Shaping a nanobody to fit a protein arginine phosphatase

A surface that mixes exposed nonpolar side chains with charged ones poses a double problem. A binder must cover the nonpolar groups closely enough to exclude water, yet leave each nearby charge either paired or solvated. The site considered here, on the low molecular weight protein arginine phosphatase of a Clostridiaceae bacterium, is such a surface, and the binder is a nanobody (VHH). No experiment supports the structures or binding outcomes that follow; all are computed predictions.

Target sequence: MTTNKKILFVCTGNTCRSPMAEALFNTMNTNDQWQAESAGLAAFDGEGPSDTAVAVMRDVYSADISGHRSRRFDCRMMDQVDWILTMSPAQRDQLRWLCPDSEDRIMTLGDLAEEPETVIVDPYGRDYETYRSTAGELAALIEKIIAKMT

Starting nanobody: QVQLQQSGGGLVQAGGSLRLSCAASGRDIENYRGGWFRQAPGKEREFVGGIRLDDGKITYADSVRGRFTISRDDAKATVYLQMNSLKPEDTAVYYCATGDPELLLSGGLFEMIWGQGTQVTVSS

Folding the sequences together gives this model.
């Protein structure tokens, strides 16, 4: 039996890091059994992505995230996904604290990419080069994650 | 309407210990979960550790695991954070927190009720 498998990328606002990660995964991944979505721990529903994130993804990765709308994370989302990937160990541990029966499925991107000390720093309010560097870190981790999912 | 009152904190030398307390009062306090967060100047507030409502499992952030211990006194509706082997990097304002038990159990919004905060300063 084939089921769609889903990753949920989680950051704070769901307007910078996690929408970029979602788009990078969906662009780079060739295994059509896997898809990515995103949410934010403190997101307001319905916000568009940061203009700078839109620009970086368009310019560097030829990906259009301008249609993305933020959504607040809710533990019930875990019923719809196979893995939750957070940007930091603190976010991972907070989610493990809040969401029951979920510890095995909540990891950082680094945990899954076998680079466990990696933290994806929030680029919010920073310049284009900071967002580009952040997107590059995400892309490198996501490439390793995709390689493990064959 | 749960209210959280913190006590403890202060200045300590690296390698030292402190104990923080967070007492819940008001309605529905029997379901108080008790989580701890900290915020250093210029940084995001980050999770330190907490007690899960559903099974009572205690979760710690990696940065404090093995050094910090959380415990609960149910009769007093109080959660404690014992901090040992303190490092200068542990310097922060520490907050206890809980969510509305109904929303947390249903997986709802992260609307947290916060204690007033207490300063912990670890000098080298």
């Amino acid at each position: 039996m084939t089921t769609n498998k889903k990753i949920l990328f989680v950051c704070t606002g769901n307007t910078c890091r996690s929408p970029m990660a979602e788009a990078l995964f969906n662009t780079m991944n060739t295994n059509d059994q896997w898809q990515a979505e995103s949410a934010g721990l403190a997101a307001f529903d319905g916000e568009g992505p940061s203009d700078t994130a839109v620009a970086v993804m368009r310019d560097v990765y030829s990906a259009d995230i301008s249609g993305h709308r933020s959504r607040r994370f809710d533990c019930r989302m875990m019923d719809q996904v196979d893995w939750i990937l957070t940007m930091s160990p603190a976010q991972r541990d907070q989610l493990r604290w809040l969401c029951p029966d979920s510890e095995d499925r909540i990891m950082t991107l680094g945990d899954l990419a076998e680079e466990p000390e990696t933290v994806i720093v929030d680029p919010y309010g920073r310049d284009y080069e900071t967002y580009r560097s952040t997107a590059g870190e995400l892309a490198a981790l996501i490439e390793k994650i995709i390689a493990k999912m064959t | 309407q749960v209210q959280l009152q913190q006590s403890g904190g202060g200045l300590v030398q690296a390698g030292g210990s402190l104990r923080l307390s967070c007492a819940a009062s008001g309605r529905d306090i029997e379901n108080y979960r008790g989580g701890w967060f900290r915020q250093a100047p210029g940084k995001e507030r980050e999770f330190v550790g907490g007690i899960r409502l559903d099974d009572g499992k205690i979760t710690y952030a990696d940065s404090v695991r093995g050094r910090f211990t959380i415990s609960r006194d149910d009769a007093k509706a109080t959660v404690y954070l014992q901090m040992n082997s303190l490092k200068p990097e542990d310097t922060a304002v520490y907050y206890c927190a809980t969510g509305d038990p109904e929303l947390l159990l249903s997986g709802g919004l992260f609307e947290m009720i916060w204690g007033q905060g207490t300063q912990v300063t670890v000098s080298s």

Numbering runs sequentially along each chain and follows no antibody scheme. In the starting model, the binder's framework residues Phe37 and Phe47 lie against target Gln94 and Trp97. The same tryptophan meets binder Met112 in CDR3 and hydrogen-bonds to the backbone of binder Ile51 in CDR2. Salt bridges join binder Arg52 to target Glu103 and binder Asp62 to target Arg92. Each candidate is made from the best design so far, called the incumbent. Below, residues belong to the binder unless marked as the target's.

1. Leu109Ile alters a CDR3 residue that only grazes target Arg72. The variant is set against the incumbent, and its predicted binding is indistinguishable. The binder shifts on the surface, leaving Ile109 in marginal contact with target Asp74. Neither isomer is closely packed against the target, which may be why the position of the branch matters little. The starting design remains the incumbent.

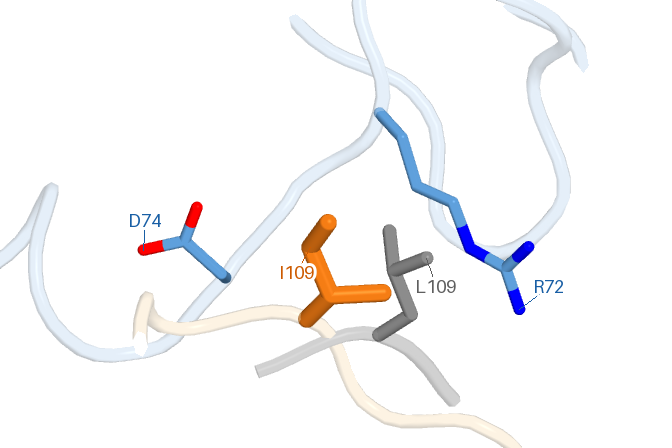
Leu109Ile near target Arg72 and Asp74, with the old side chain gray, the new one orange and target residues blue. Each close-up shows one of several predicted models, with close polar atoms joined by dashes; the description keeps to bonds found in a majority of the models.

2. Asp55Thr in CDR2 comes with Leu104Gln and Phe110Leu in CDR3. Leu104 brushes target Leu98, while the other two have no lasting contact. As for this combination, the binder ends up with better predicted binding. Gln104 rests against target Asp74, and Leu110 against target Ala42 and Phe44; Thr55 stays out of contact. Leucine may fit this nonpolar loop more readily than a rigid ring, and glutamine suits a polar neighbour, but their contributions cannot be separated. All three replacements are carried forward.

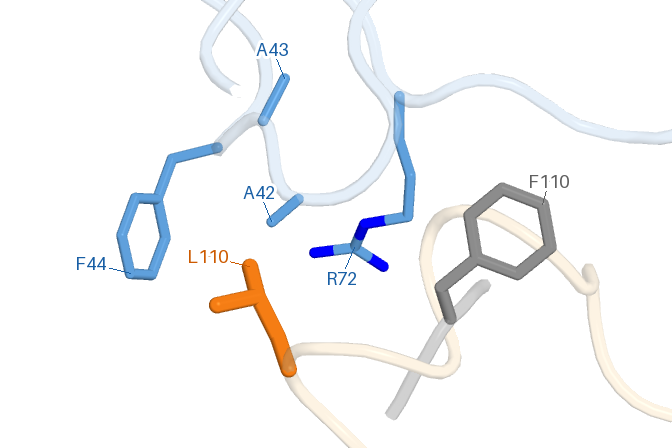
Phe110Leu beside target Ala42, Ala43, Phe44 and Arg72, with the old binder laid onto the new pose.

3. Gly34Ile gives a side chain to a CDR1 position at the fringe of target Trp97. Introducing it increases the predicted affinity. Ile34 touches the tryptophan only lightly, as glycine did, so the contacts do not explain the gain. A branched side chain might steady the nanobody's own structure. This candidate becomes the incumbent.

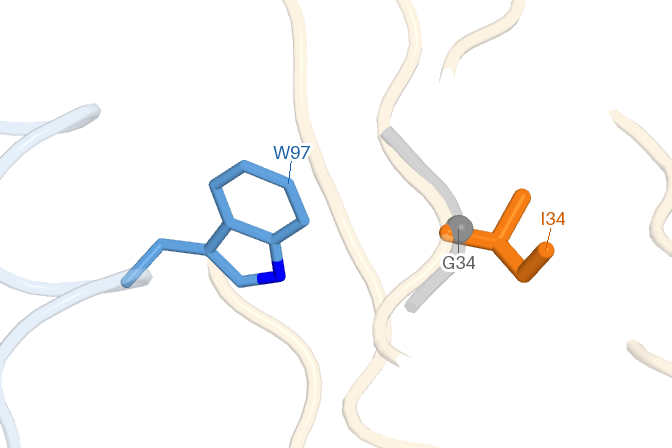
Gly34Ile near target Trp97.

4. Glu111Asp and Met112Phe change adjacent CDR3 residues, the first salt-bridged to target Arg72 and the second lying on target Trp97. With both in place, the target is predicted to be engaged better than by the incumbent. Asp111 keeps the bridge and also nestles against the arginine, while Phe112 covers target Trp97 and Leu98. Elsewhere, Arg52 gains a hydrogen bond to the backbone of target Trp97. The shorter acid and the broader nonpolar face could each tighten the fit. Both are kept.

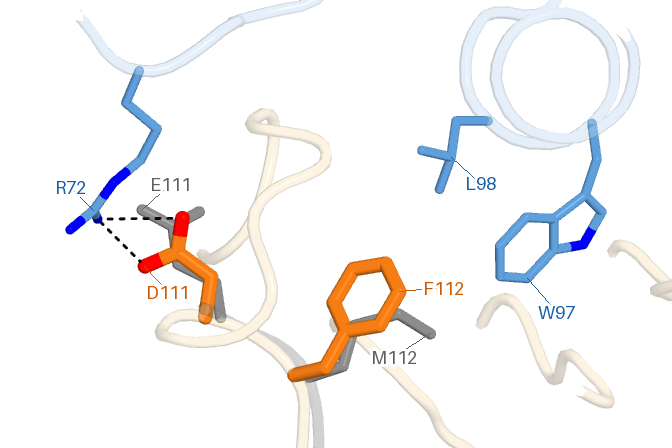
Met112Phe and Glu111Asp with target Arg72, Trp97 and Leu98.

5. Arg52His replaces a CDR2 arginine that hydrogen-bonds to the backbone of target Trp97 and Leu98 and leans on target Pro100. In the prediction, the replacement seems not to matter for binding. Histidine retains the tryptophan bond and the proline contact, but the leucine bond goes, as does the bond from the Ile51 backbone to target Trp97. A compact ring that can both pack and donate a hydrogen bond apparently suffices. The incumbent keeps its arginine.

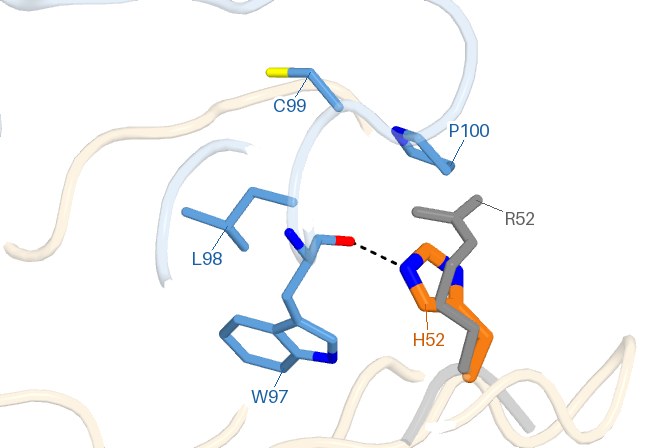
Arg52His beside target Trp97, Leu98, Cys99 and Pro100.

6. Arg52His is now paired with Gly107Thr, at a CDR3 glycine whose backbone bonds to that of target Phe73. Set against the incumbent, the variant shows about the same computed binding. His52 behaves as before, again with loss of the Ile51 bond. Thr107 hydrogen-bonds to the backbone of target Phe73 and touches target Phe73, Cys75 and Leu98. The added packing brings no evident gain, perhaps because the loop pays a price to accommodate it. Neither replacement is adopted.

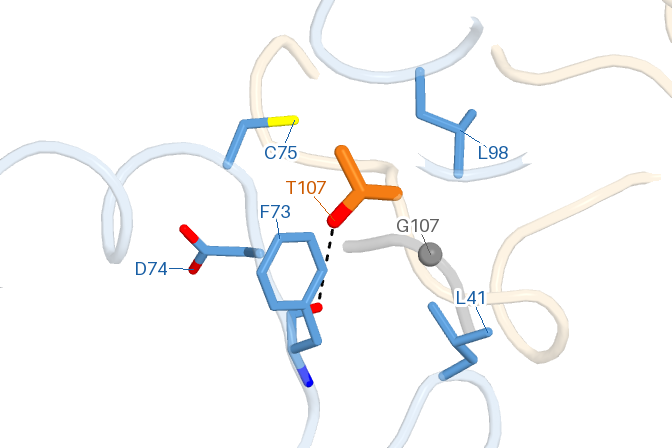
Gly107Thr among target Leu41, Phe73, Asp74, Cys75 and Leu98.

7. Leu105Arg changes a CDR3 residue held to target Cys75 by a hydrogen bond between backbones. The binder ends up binding about as well as before in the model. That bond survives, and Arg105 lies along target Arg76. Contact between the long side chains may offset the repulsion of their like charges. The incumbent stands.

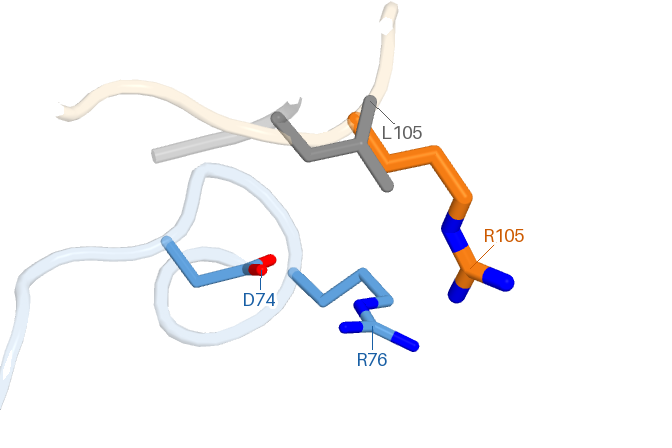
Leu105Arg near target Asp74 and Arg76.

8. Gly50Trp enlarges a CDR2 residue that just reaches target Trp97, and Ser106Val alters a CDR3 serine resting on target Arg72. Introducing the pair greatly decreases the predicted affinity. No reliable bound arrangement emerges, so new contacts cannot be described. A plausible reading is that glycine leaves room for the target's tryptophan and a large ring fills it, although valine may share the blame. The candidate is discarded.

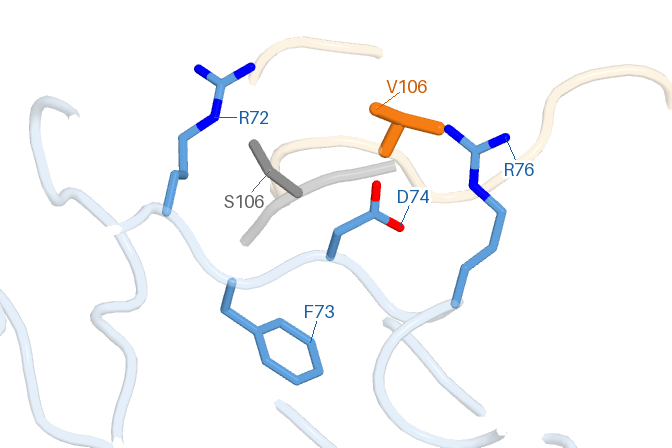
Ser106Val with target Arg72, Phe73, Asp74 and Arg76.

9. Gly50His and Ile51Leu change the same glycine and its neighbour, whose backbone bonds to target Trp97. With these in place, modelled engagement is far worse than the incumbent's. Again the binder cannot be placed with confidence. Because leucine offers the same backbone groups as isoleucine, crowding at position 50 is the likelier cause, though it is not tested alone. Both replacements are dropped.

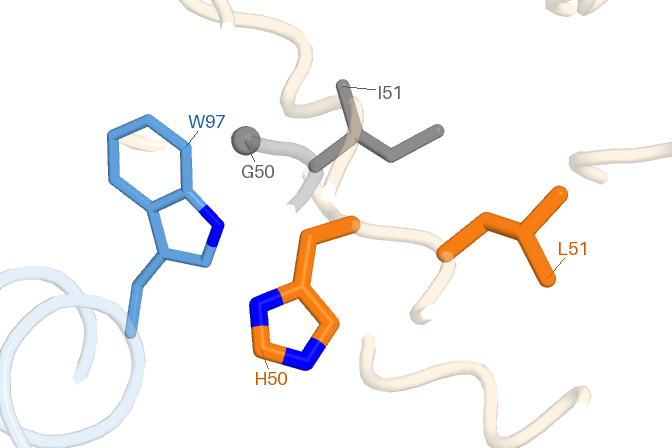
Gly50His and Ile51Leu beside target Trp97.

10. Arg33Gly, Arg52His and Ser106Glu span all three CDRs. Arg33 lies across target Trp97 and Leu98, Arg52 bonds to their backbone, and Ser106 meets target Arg72. This set seems to hurt predicted binding. Gly33 scarcely reaches the tryptophan, and Phe37 and Ile51 lose their contacts with it. His52 bonds to its backbone but no longer rests on target Pro100, and Glu106 merely skims target Arg76. Since Arg52His alone is neutral, the loss probably comes from uncovering the tryptophan, from changing Ser106, or from both. The incumbent is unchanged.

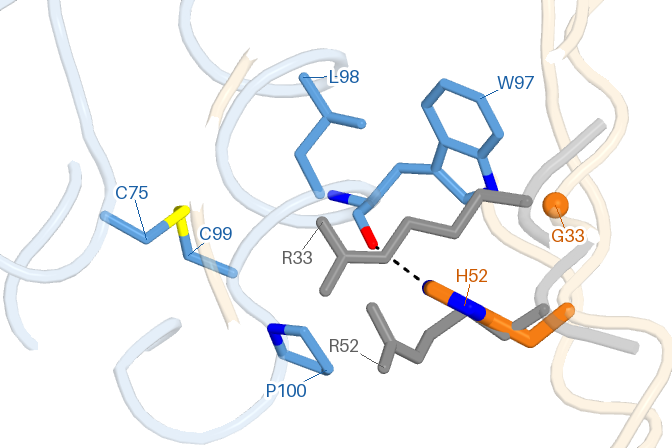
Arg52His and Arg33Gly with target Cys75, Trp97, Leu98 and Pro100.

11. Gly35Glu, Ser106Asp and Gly108Asp each add an acid. Gly35 in CDR1 borders target Trp97, Ser106 touches target Arg72, and the Gly108 backbone in CDR3 bonds to that of target Leu41. The variant is set against the incumbent, and its predicted binding is far inferior. The model yields no dependable complex. Carboxylates are costly to bury, and the glycines may occupy places too tight for them, but no single replacement can be blamed. None is retained.

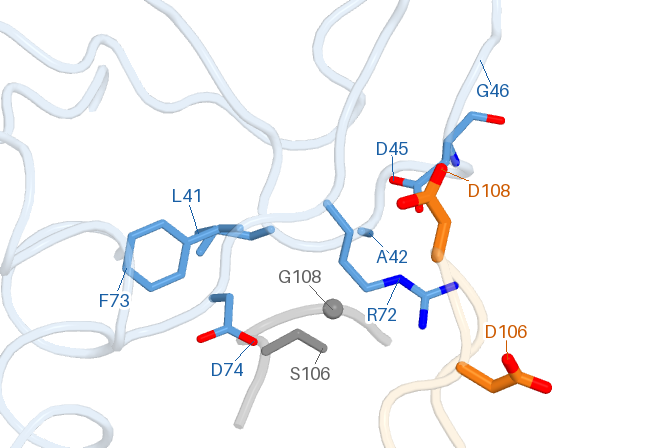
Gly108Asp and Ser106Asp near target Leu41, Ala42, Arg72 and Phe73, with the variant laid onto the earlier design's pose.

12. Arg33Gly and Asp111Pro remove, respectively, a side chain covering target Trp97 and Leu98 and the acid paired with target Arg72. As for this pair, the binder ends up with worse computed binding. Pro111 makes no steady contact, Gly33 hardly meets the tryptophan, and Phe37, Ile51 and Arg52 all lose interactions with it. Lost packing and the lost salt bridge are both reasonable explanations. The incumbent stays.

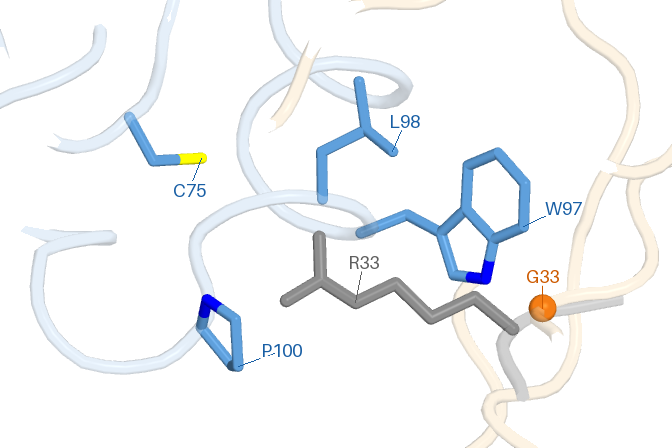
Arg33Gly near target Cys75, Trp97, Leu98 and Pro100.

13. Arg33Tyr, Gly50Glu and Arg52Tyr all affect neighbours of target Trp97: the first covers it, the second grazes it and the third bonds to its backbone. Introducing them sharply lowers the expected affinity, and no trustworthy pose remains. An acid at position 50 could be both crowded and poorly solvated, in keeping with the earlier replacements there, though the tyrosines may also interfere. The candidate is set aside.

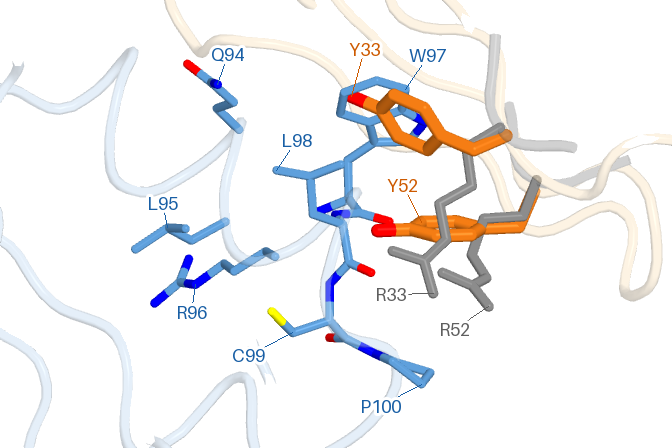
Arg52Tyr and Arg33Tyr around target Gln94 through Pro100, with the variant laid onto the earlier design's pose.

14. Asp28Thr in CDR1 and Gly99Ile in CDR3 accompany Arg52His. Of the old residues, only Arg52 has steady partners, namely target Trp97, Leu98 and Pro100. With all three in place, the target is engaged better in the model than by the incumbent. His52 makes the same contacts as when tried alone, the Ile51 bond again disappears, and neither Thr28 nor Ile99 settles on the target. The contacts therefore leave the gain unexplained. Because histidine alone is neutral, one or both of its companions may act indirectly, perhaps by shaping the loops. All three pass into the new incumbent.

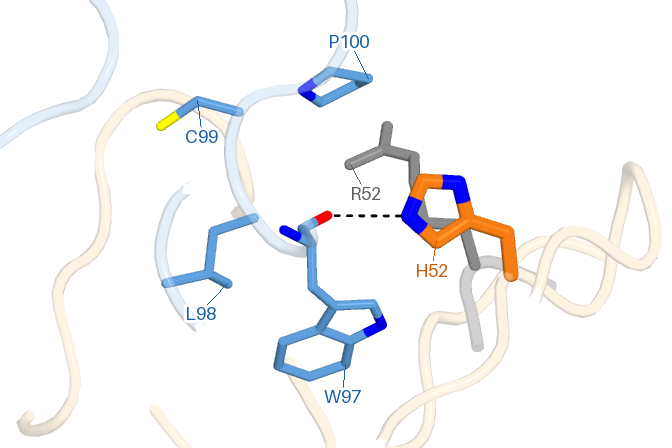
Arg52His with target Trp97, Leu98, Cys99 and Pro100.

15. Arg33Gly is combined with Leu105Arg. Arg33 now lies on target Trp97 and bonds to the backbone of target Leu98, while Leu105 has both packing and a backbone bond with target Cys75. The combination seems to hurt modelled binding. Gly33 is left at the edge of the tryptophan, His52 loses its hydrogen bond, and Arg105 has no lasting contact. Leu105Arg is neutral in the previous incumbent, so suspicion falls mainly on the missing Arg33 side chain. Neither replacement is kept.

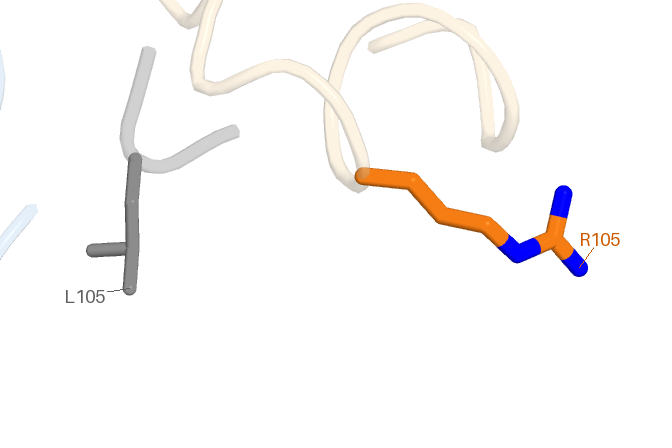
Leu105Arg, with the old binder laid onto the new pose and no target residue close enough to be drawn.

16. Arg33Gly next comes with Ser106Glu and Gly107Thr. Arg33 holds target Trp97 and Leu98, whereas Ser106 and Gly107 now only brush target Asp74 and Phe73, respectively. Set against the incumbent, this variant has far inferior predicted binding. The binder shifts, and none of the new residues makes more than a glancing contact. Leu105 and Leu109 lose their backbone bonds to target Cys75 and Leu41, and Leu110 leaves target Ala42. Loosening the hold on the tryptophan while disturbing CDR3 may weaken both sides of the interface at once. The incumbent is retained.

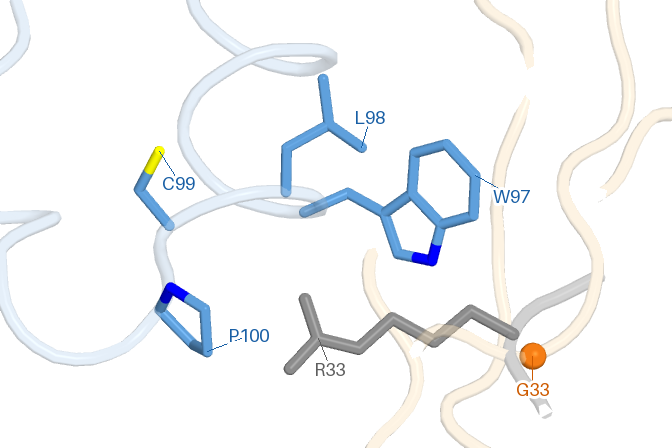
Arg33Gly beside target Trp97, Leu98, Cys99 and Pro100.

17. Asn31Asp in CDR1 and Glu102Arg in CDR3 change residues with no steady partner, while Leu105Arg changes the one that holds target Cys75. The binder ends up with about the same predicted binding as before. Asp31 and Arg102 remain out of contact, and Arg105 gives up the cysteine and sits near the like charge of target Arg76. This edge of the interface appears tolerant, unless the replacements offset one another. The incumbent does not change.

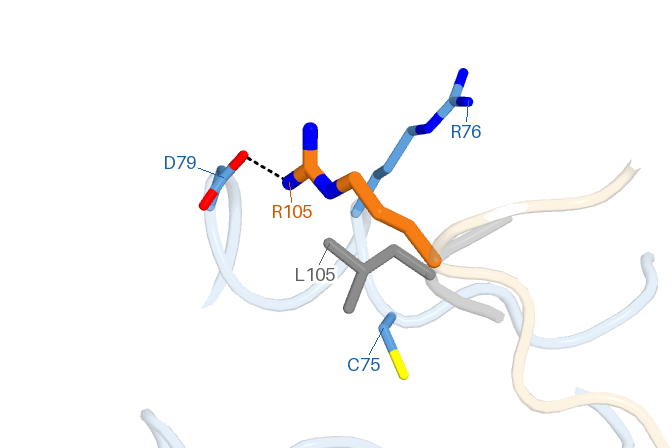
Leu105Arg near target Cys75, Arg76 and Asp79.

18. Gly50Tyr, His52Arg and Asp111Glu alter the glycine bordering target Trp97, the histidine touching target Trp97 and Pro100, and the acid bridged to target Arg72. Introducing them greatly decreases the computed affinity, and the binder has no reliable placement. Arg52 and Glu111 both occur in earlier incumbents, so tyrosine at position 50 is the probable cause, presumably through crowding. The candidate is rejected.

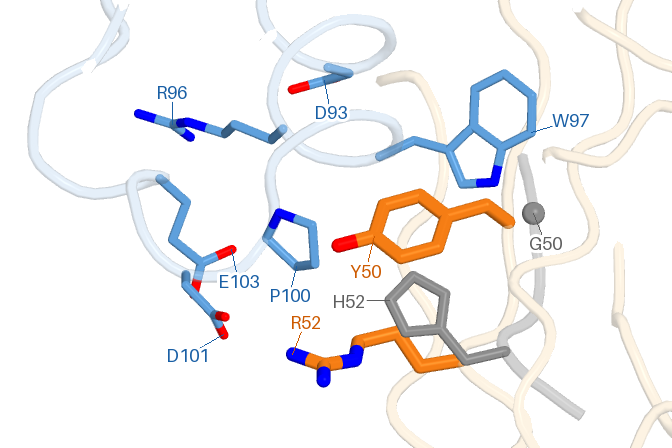
Gly50Tyr and His52Arg with target Asp93, Arg96, Trp97, Pro100 and Glu103.

The best design overall is candidate 14, which is predicted to bind far better than the starting nanobody and has a confidently modelled interface. It carries Asp28Thr, Gly34Ile, Arg52His, Asp55Thr, Gly99Ile, Leu104Gln, Phe110Leu, Glu111Asp and Met112Phe.

Final nanobody: QVQLQQSGGGLVQAGGSLRLSCAASGRTIENYRIGWFRQAPGKEREFVGGIHLDTGKITYADSVRGRFTISRDDAKATVYLQMNSLKPEDTAVYYCATIDPELQLSGGLLDFIWGQGTQVTVSS

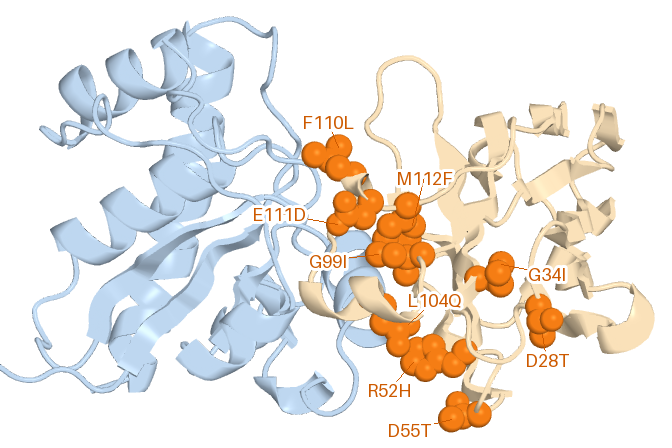
The whole final complex, with the target pale blue, the binder pale orange and side chains that differ from the start as orange spheres.

The predictions favor a binder that surrounds target Trp97. Aromatic side chains at positions 37, 47 and 112 pack around it together with Thr59 and the long side chain of Arg33. Position 52 accepts either arginine or histidine, each able to bond to the target backbone and rest on target Pro100. A second contact area comes from CDR3, where Leu110 covers target Ala42 and Phe44 and the loop backbone bonds to target Leu41 and Cys75. Complementary charges border these patches: Asp111 pairs with target Arg72, Asp62 with target Arg92, Lys57 with target Glu103, and Glu44 with target Arg17. Isoleucine is also favored at position 34, although it makes little direct contact.

The predictions disfavor every candidate that gives position 50 a side chain or reduces Arg33 to glycine, and they counsel caution over replacing Ser106, removing the acid at 111 or putting acids at Gly35 and Gly108. These warnings are inferred from combined replacements. Together they suggest that a binder for this site should cover the target's tryptophan closely while leaving room for its ring.